Substitutions in an antibody Fv modeled against ferrous iron transport protein A

The target was ferrous iron transport protein A, a small bacterial protein involved in iron uptake. Its binding site consisted mainly of beta strands and adjoining loops, with both hydrophobic and charged side chains exposed.

Target sequence: MMPLTLASVGEENIIKKVGGRPDVKKHLENLGFVAGGSVTVITMMGGNVIVNVKEARVAISKEMAQKIMI

Starting Fv: VH: QVQLVQSGAEVKKPGSSVKVSCKASGGTFSNAFISWVRQAPGQGLEYLGWIAFIFGVAKYNEKFKGRVTITADKSTSTAYMELSSLRSEDTAVYYCARLLTRTPNGKYYSYWGQGTMVTVSS VL: DVVMTQSPLSLPVTLGQPASISCRSSQSLLTGEGFNYLYWFQQRPGQSPRRLIYKGSERDSGVPDRFSGSGSGTDFTLKISRVEAEDVGVYYCMQTLGAIDTFGQGTKLEIK

Predicted starting complex, target first:
């Protein structure tokens, strides 16, 4: 289990859990990050990531990406 | 409602550059991605690249890498596509589009600009 | 790059009859969640494109239920159950798996 910030660009990963405080977890879930869901990192910039998730492209900060375990 | 309004038609000479603007208005603009797509007369759609507004990060179709530059101005909600070293083959309608964004309420939307005709002729 | 191949490229159809458009990708678009990174677009004459289908099979808001998407992995189909006059135009599939999206060649639907 590793944070999304350590994922290989272009490879599909399955989310194992979404961490953080309840409000942070709910925010990430509303963006499409849920356990069992697919996520693919499209590009990375200093730990900030742009991903494909739930048929959408989403940009999230390093701090938020670190809460998504794959 | 979200609208994408593009700059007007351009006539350019070979070897010059063109810069097309795409201003977003209405709706929520946070976390926006703007794609650029072109269509030569009588031809199909060809993807150029996209920009993520929030980070100013752009990615390009390798076919156009080195000639296309995509930028954004968050303060005016405007994306730009610049194509350099123009050739007659670059004559096309250029579209901006918002294709890859999911709203916070989980809905998916697709919006296209009206298109900008760029004609490259001597 | 993911290559998208459509067939047929030209599709004359009688009003009221069904139409079917095929799209094949050079690599699988299927996610571990069971949906596909595939869009279908319609471009009516003189207009900007409009998305019809996302996730390979989900209709966009306001798209008539006579349009349906099916298939998975590398093979996809757009069907129109009863073609109407306003359906004339060019139809494109597009993959969204890669960092750079790619379109099929387009299928021109005409009333014969």

Antibody residues are labeled heavy or light, and all others belong to the target. Numbering is sequential along each chain. The structures were modeled, so every effect on binding is a prediction and not a measurement. Each design was made from and compared with the reference, the best sequence up to that point.

The first design introduced heavy Phe33Arg in CDR-H1, where the phenylalanine rested against Ile50, Arg57, Val58 and Ala59. It was a far poorer predicted binder. No reliable bound arrangement emerged, possibly because a positive charge had been placed on a largely nonpolar patch beside Arg57.

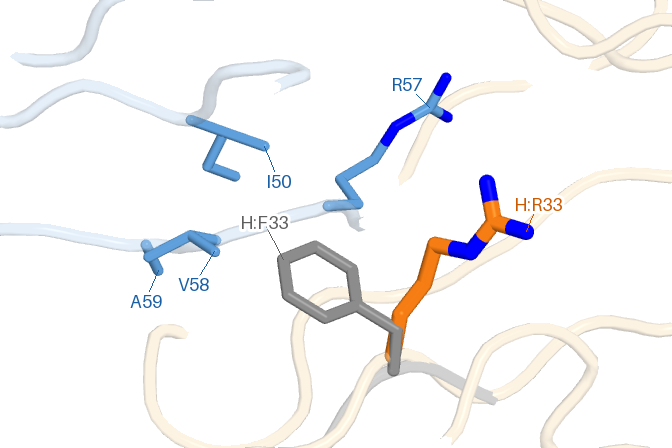
Heavy Phe33Arg is overlaid on the reference pose beside Ile50, Arg57, Val58 and Ala59, with the old side chain gray, the new one orange and target residues blue. These views use one predicted model apiece and draw its polar contacts as dashes; the description keeps to bonds found in a majority of the models.

Heavy Phe33Tyr added a hydroxyl to the ring that lay on this same patch. The substitution was computed to be strongly unfavorable, and the complex again could not be modeled with confidence. Aromatic character alone was apparently insufficient, perhaps because the site lacked room or a partner for the hydroxyl.

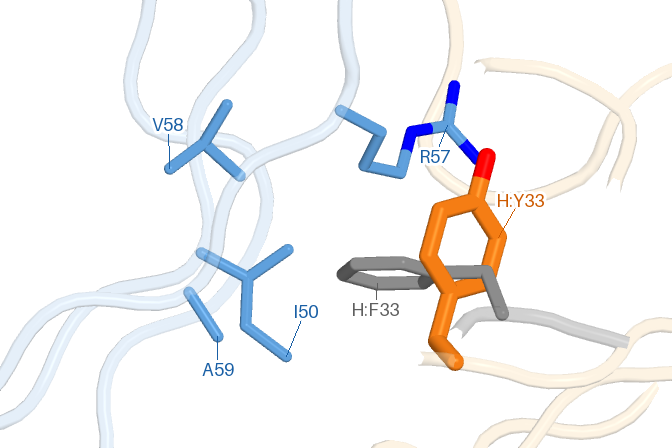
Heavy Phe33Tyr is shown with Ile50, Arg57, Val58 and Ala59.

In CDR-L1, light Glu33Leu replaced a glutamate that contacted Gly37 and Ser38, hydrogen bonded to the Ser38 backbone and formed a salt bridge with Lys54. It was predicted to diminish binding. Leucine still lay against Gly37 and Ser38 but made neither polar interaction, which suggested that packing was not enough here. Elsewhere, light Phe35 lost contact with Lys54 and light Leu97 lost its hydrogen bond to Asn52, while CDR-H3 gained contacts with Val53 and Ala56.

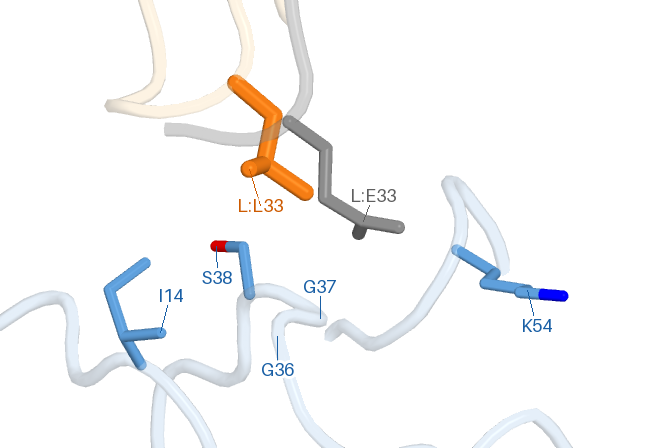
Light Glu33Leu is shown near Gly37, Ser38 and Lys54.

Heavy Tyr108Trp altered a CDR-H3 residue that touched Glu55 and hydrogen bonded to the Lys54 backbone. This design was superior by the score and became the reference. Tryptophan hydrogen bonded to Glu55 instead and lay against both Glu55 and Ala56. The indole probably suited this loop by combining a broader surface with an NH donor for the acidic residue.

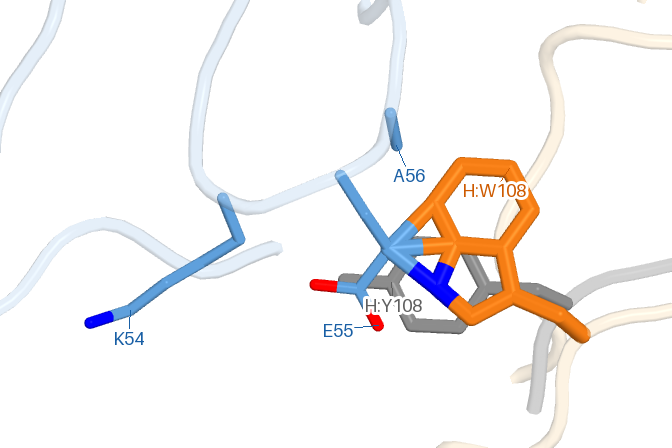
Heavy Tyr108Trp is shown beside Lys54, Glu55 and Ala56.

Also in CDR-H3, heavy Leu100Arg replaced a leucine that leaned on Arg57 and shared a backbone hydrogen bond with it. Predicted binding was essentially unchanged, and the substitution was not kept. The arginine still packed against Arg57, but it brought like charges together and lost the backbone bond. Arg57 also lost a hydrogen bond with light Thr96 and a salt bridge with light Asp101. The contacts did not explain why these losses were tolerated.

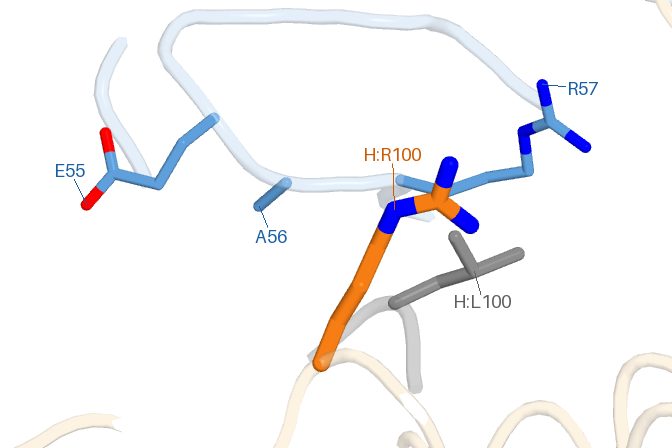
Heavy Leu100Arg is shown with Glu55, Ala56 and Arg57.

The next design combined heavy Phe33Trp, heavy Phe55Ser and light Glu33Thr. Heavy Phe33 had covered the patch around Ile50, heavy Phe55 in CDR-H2 had contacted Met45, Asn48, Ala59 and Ile60, and light Glu33 had engaged Gly37, Ser38 and Lys54. The combination was predicted to diminish binding greatly and gave no dependable pose. Crowding by tryptophan, loss of a packing ring and removal of a carboxylate were all plausible causes, but they could not be separated.

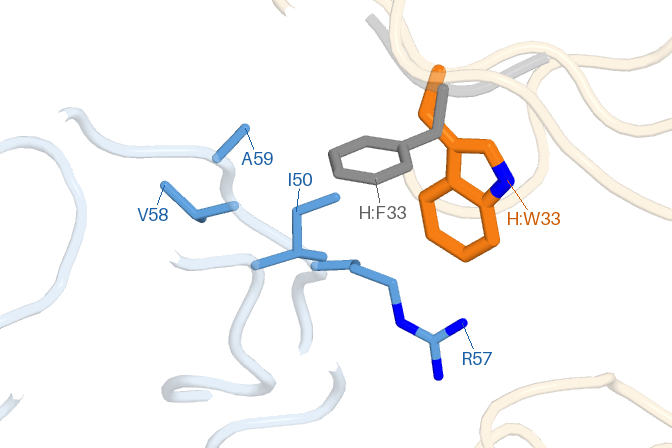
Heavy Phe33Trp is overlaid on the reference pose with Ile50, Arg57, Val58 and Ala59.

Heavy Gly106Asn added a side chain at a CDR-H3 position that only grazed Glu55. It was computed to be neutral, and the reference stood. The asparagine found no consistent partner on the target, although heavy Arg102 gained contact with Lys54. The position appeared to be peripheral.

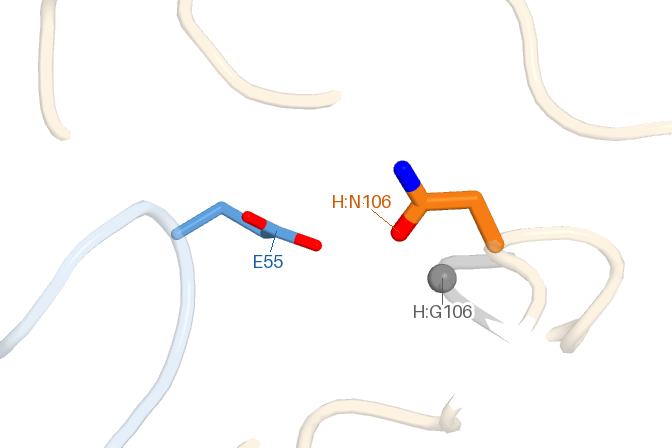
Heavy Gly106Asn is shown with Glu55.

Heavy Phe55Leu put a smaller hydrophobic residue in place of the ring spanning Met45, Asn48, Ala59 and Ile60. The design was inferior by the score. Leucine reached only Asn48 and Ala59, and nearby heavy Val57 lost contact with Ile50. New packing of heavy Trp50 on Thr43 and heavy Arg102 on Ala56 apparently did not compensate for the reduced hydrophobic coverage.

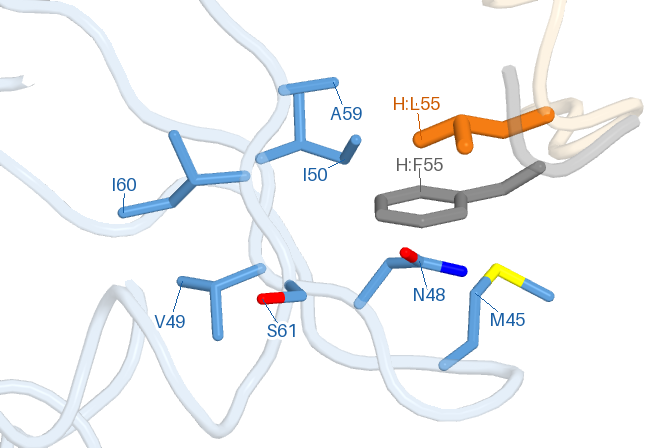
Heavy Phe55Leu is shown among Met45, Asn48, Ile50, Ala59 and Ile60.

Light Tyr37Phe removed the hydroxyl from a CDR-L1 residue that lay against Asn52 and hydrogen bonded to the Lys54 backbone. This was computed to be unfavorable. Phenylalanine contacted Asn52 and Glu55 but formed no hydrogen bond, which pointed to the hydroxyl as a useful link to the target loop.

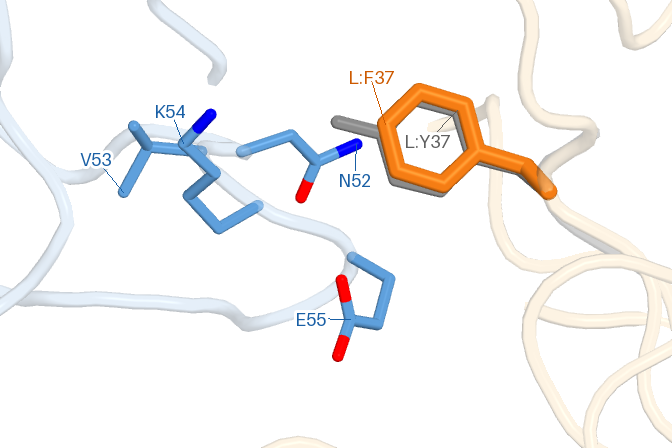
Light Tyr37Phe is shown with Asn52, Val53, Lys54 and Glu55.

Heavy Phe33His, light Gly32Arg and light Tyr37Gly were then made together. They replaced, respectively, the ring on the Ile50 patch, a CDR-L1 glycine whose backbone bonded to Glu12, and the tyrosine contacting Asn52 and Lys54. The result was a poorer predicted binder. Histidine retained only the Arg57 contact, and the new glycine scarcely reached Glu55, whereas the arginine kept the backbone bond and added packing on Glu12 and Ile14. Glu55 lost its polar interactions with heavy Trp108 and light Lys55 but gained one with the light Leu38 backbone. Lost aromatic packing may have outweighed the gains, though no single substitution could be blamed.

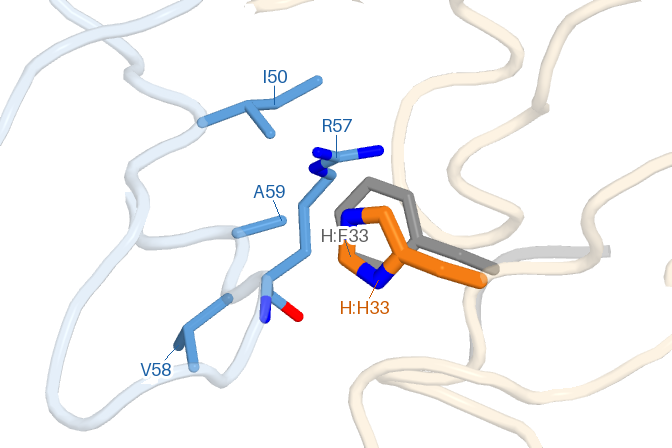
Heavy Phe33His is shown with Ile50, Arg57, Val58 and Ala59.

Heavy Phe33Asp placed a short acidic side chain where the ring had met Ile50, Arg57, Val58 and Ala59. It was far inferior by the score, and its placement on the target was uncertain. Any attraction to Arg57 was probably too small to offset lost packing and the cost of burying a carboxylate.

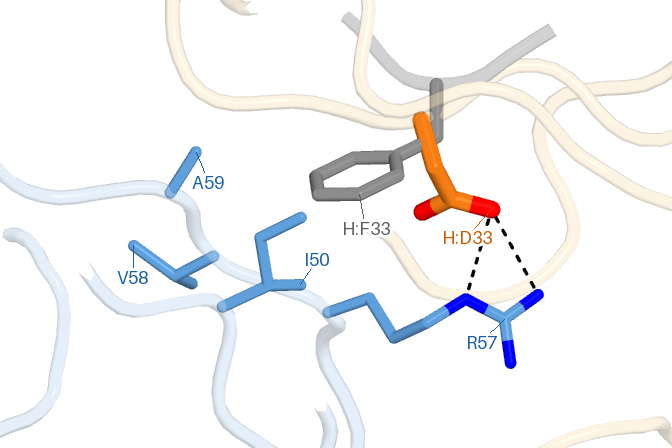
Heavy Phe33Asp is shown beside Ile50, Arg57, Val58 and Ala59.

Light Glu33Asp shortened the acidic side chain that contacted Gly37, bonded to the Ser38 backbone and paired with Lys54. It was predicted to boost binding and joined heavy Tyr108Trp in the reference. Aspartate kept the Gly37 and Ser38 interactions without the salt bridge. Leucine had lost both that bridge and the backbone bond, so the bond seemed the more important feature. Changes elsewhere may also have mattered. Heavy Arg102 gained hydrogen bonds to the Leu31 and Lys54 backbones and contact with Ala56, while Glu55 lost its polar links to heavy Trp108 and light Lys55, and Asn52 its bond to light Thr96.

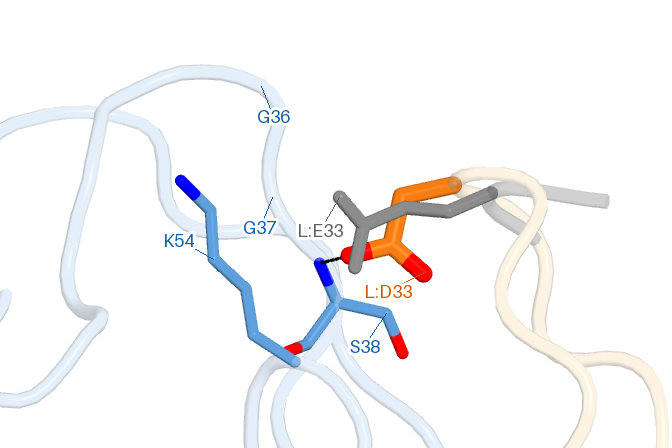
Light Glu33Asp is shown with Gly36, Gly37, Ser38 and Lys54.

Heavy Phe53Leu changed a CDR-H2 residue that had no persistent contact with the target. The design was comparable by the score and was not adopted. Leucine likewise stayed clear of the target, consistent with a position outside the interface.

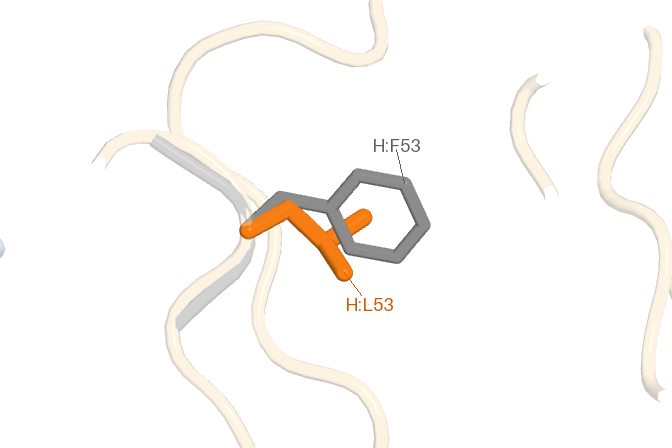
Heavy Phe53Leu is shown with no target residue near enough to draw.

Another design combined heavy Leu100Arg, heavy Arg102Tyr and light Phe35Tyr. In CDR-H3, heavy Leu100 had packed and shared a backbone bond with Arg57, while heavy Arg102 had touched Ala56 and bonded to the backbones of Leu31, Val53 and Lys54. Light Phe35 in CDR-L1 had rested on Lys54 and Glu55. The design was a better predicted binder, and all three substitutions entered the reference.

Heavy Arg100 lay against Arg57 despite their like charges, heavy Tyr102 only brushed Leu31, Ala56, Arg57 and Val58, and light Tyr35 kept the earlier packing. Heavy Trp50 lost contact with Arg57, as did heavy Trp108 with Glu55 and Ala56. These contacts did not account for the gain. Heavy Leu100Arg alone had been neutral in an earlier reference, and the other substitutions were not tested singly.

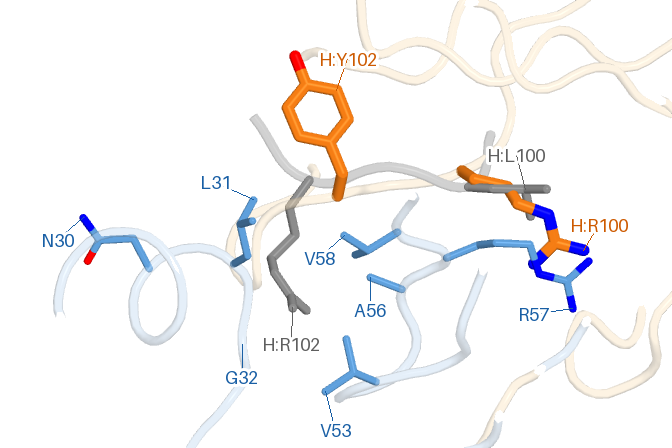
Heavy Arg102Tyr and heavy Leu100Arg are shown near Leu31, Val53, Ala56, Arg57 and Val58.

Light Gly32Ala added a methyl group to the residue whose backbone bonded to Glu12. Predicted binding stayed about the same, so glycine was retained. Alanine preserved the bond, as might be expected for a main-chain interaction, although light Thr31 lost contact with Glu12.

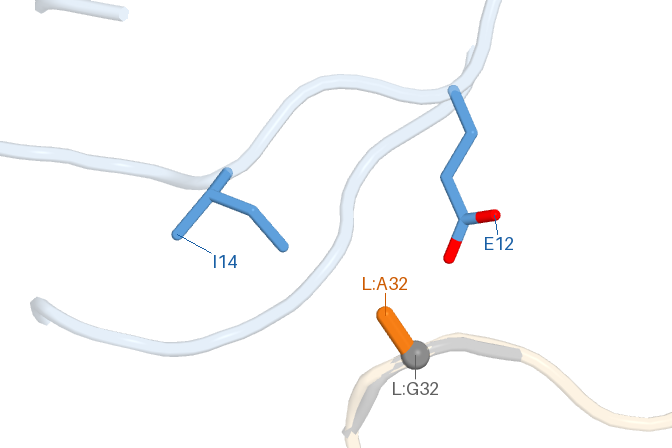
Light Gly32Ala is shown with Glu12 and Ile14.

Heavy Arg100Asn exchanged the positive side chain lying against Arg57 for a short neutral amide. The substitution was computed to be unfavorable. Asparagine contacted Ala56 and Arg57 and bonded to the Arg57 backbone. Heavy Trp50 regained Arg57 and heavy Tyr102 engaged Asn30, but light Tyr35 lost Glu55. The contacts offered no clear explanation, although the greater aliphatic surface of leucine and arginine may have suited the position better.

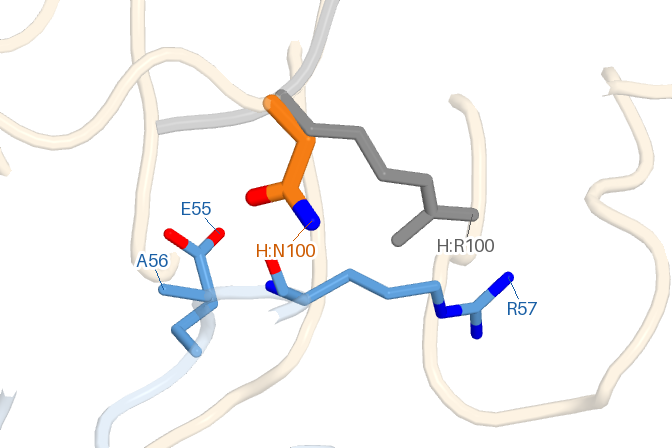
Heavy Arg100Asn is shown with Glu55, Ala56 and Arg57.

Heavy Arg100Glu was combined with light Tyr35Gln and light Tyr54Asn. Heavy Arg100 had contacted Arg57, light Tyr35 had covered Lys54 and Glu55, and light Tyr54 in the framework had only skimmed Glu55. Together they were predicted to diminish binding sharply. The glutamate made no stable contact despite its charge being opposite to that of Arg57, the glutamine hardly reached Lys54 and Glu55, and the asparagine had no consistent partner. Arg57 gained a salt bridge with light Asp101 and contact with heavy Trp50, but lost hydrogen bonds to the backbones of light Gly98 and light Ala99. Losing these bonds and the loop packing probably contributed, although individual effects were unresolved.

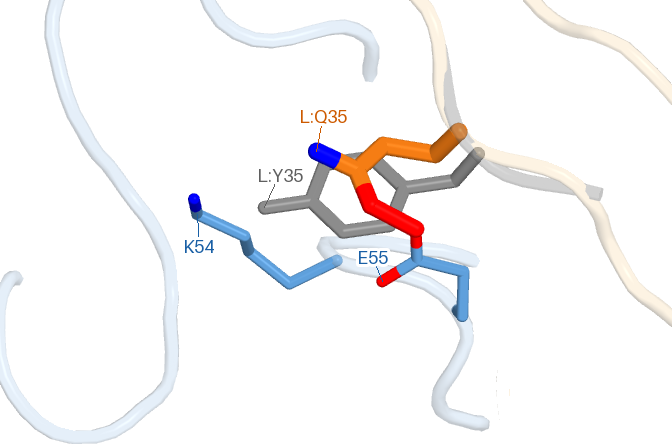
Light Tyr35Gln is shown beside Lys54 and Glu55.

The best design overall carried heavy Leu100Arg, heavy Arg102Tyr, heavy Tyr108Trp, light Glu33Asp and light Phe35Tyr. It was a far better predicted binder than the starting Fv, and its interface was modeled with confidence.

Final Fv: VH: QVQLVQSGAEVKKPGSSVKVSCKASGGTFSNAFISWVRQAPGQGLEYLGWIAFIFGVAKYNEKFKGRVTITADKSTSTAYMELSSLRSEDTAVYYCARLRTYTPNGKWYSYWGQGTMVTVSS VL: DVVMTQSPLSLPVTLGQPASISCRSSQSLLTGDGYNYLYWFQQRPGQSPRRLIYKGSERDSGVPDRFSGSGSGTDFTLKISRVEAEDVGVYYCMQTLGAIDTFGQGTKLEIK

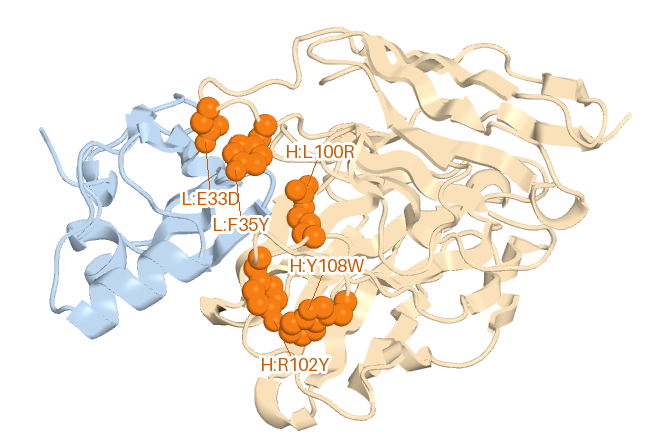
The final complex is shown with the target pale blue, the antibody pale orange and side chains that differ from the start as orange spheres.

For this target, the predictions favored phenylalanine at heavy 33 and heavy 55, covering the strand surface around Met45, Ile50 and Ala59 alongside heavy Trp50 and heavy Val57. On the more polar surface, they favored a short acidic residue at light 33 to bond with the Ser38 backbone, and tyrosine at light 37 to bond with the backbone around Lys54. The best design also kept an aromatic ring at light 35 against Lys54 and Glu55, and main-chain bonds from light 32 to Glu12 and from light 97 to 99 to Asn52 and Arg57.

In CDR-H3, the predictions supported leucine or arginine at heavy 100 and tryptophan at heavy 108, although the tryptophan's contacts did not persist in the final model. Tyrosine at heavy 102 was supported only in combination. The predictions argued against charged or hydroxyl-bearing residues at heavy 33, a smaller side chain at heavy 55, removal of the hydrogen-bonding groups at light 33 and light 37, and placing acidic residues near Arg57 on the basis of charge alone.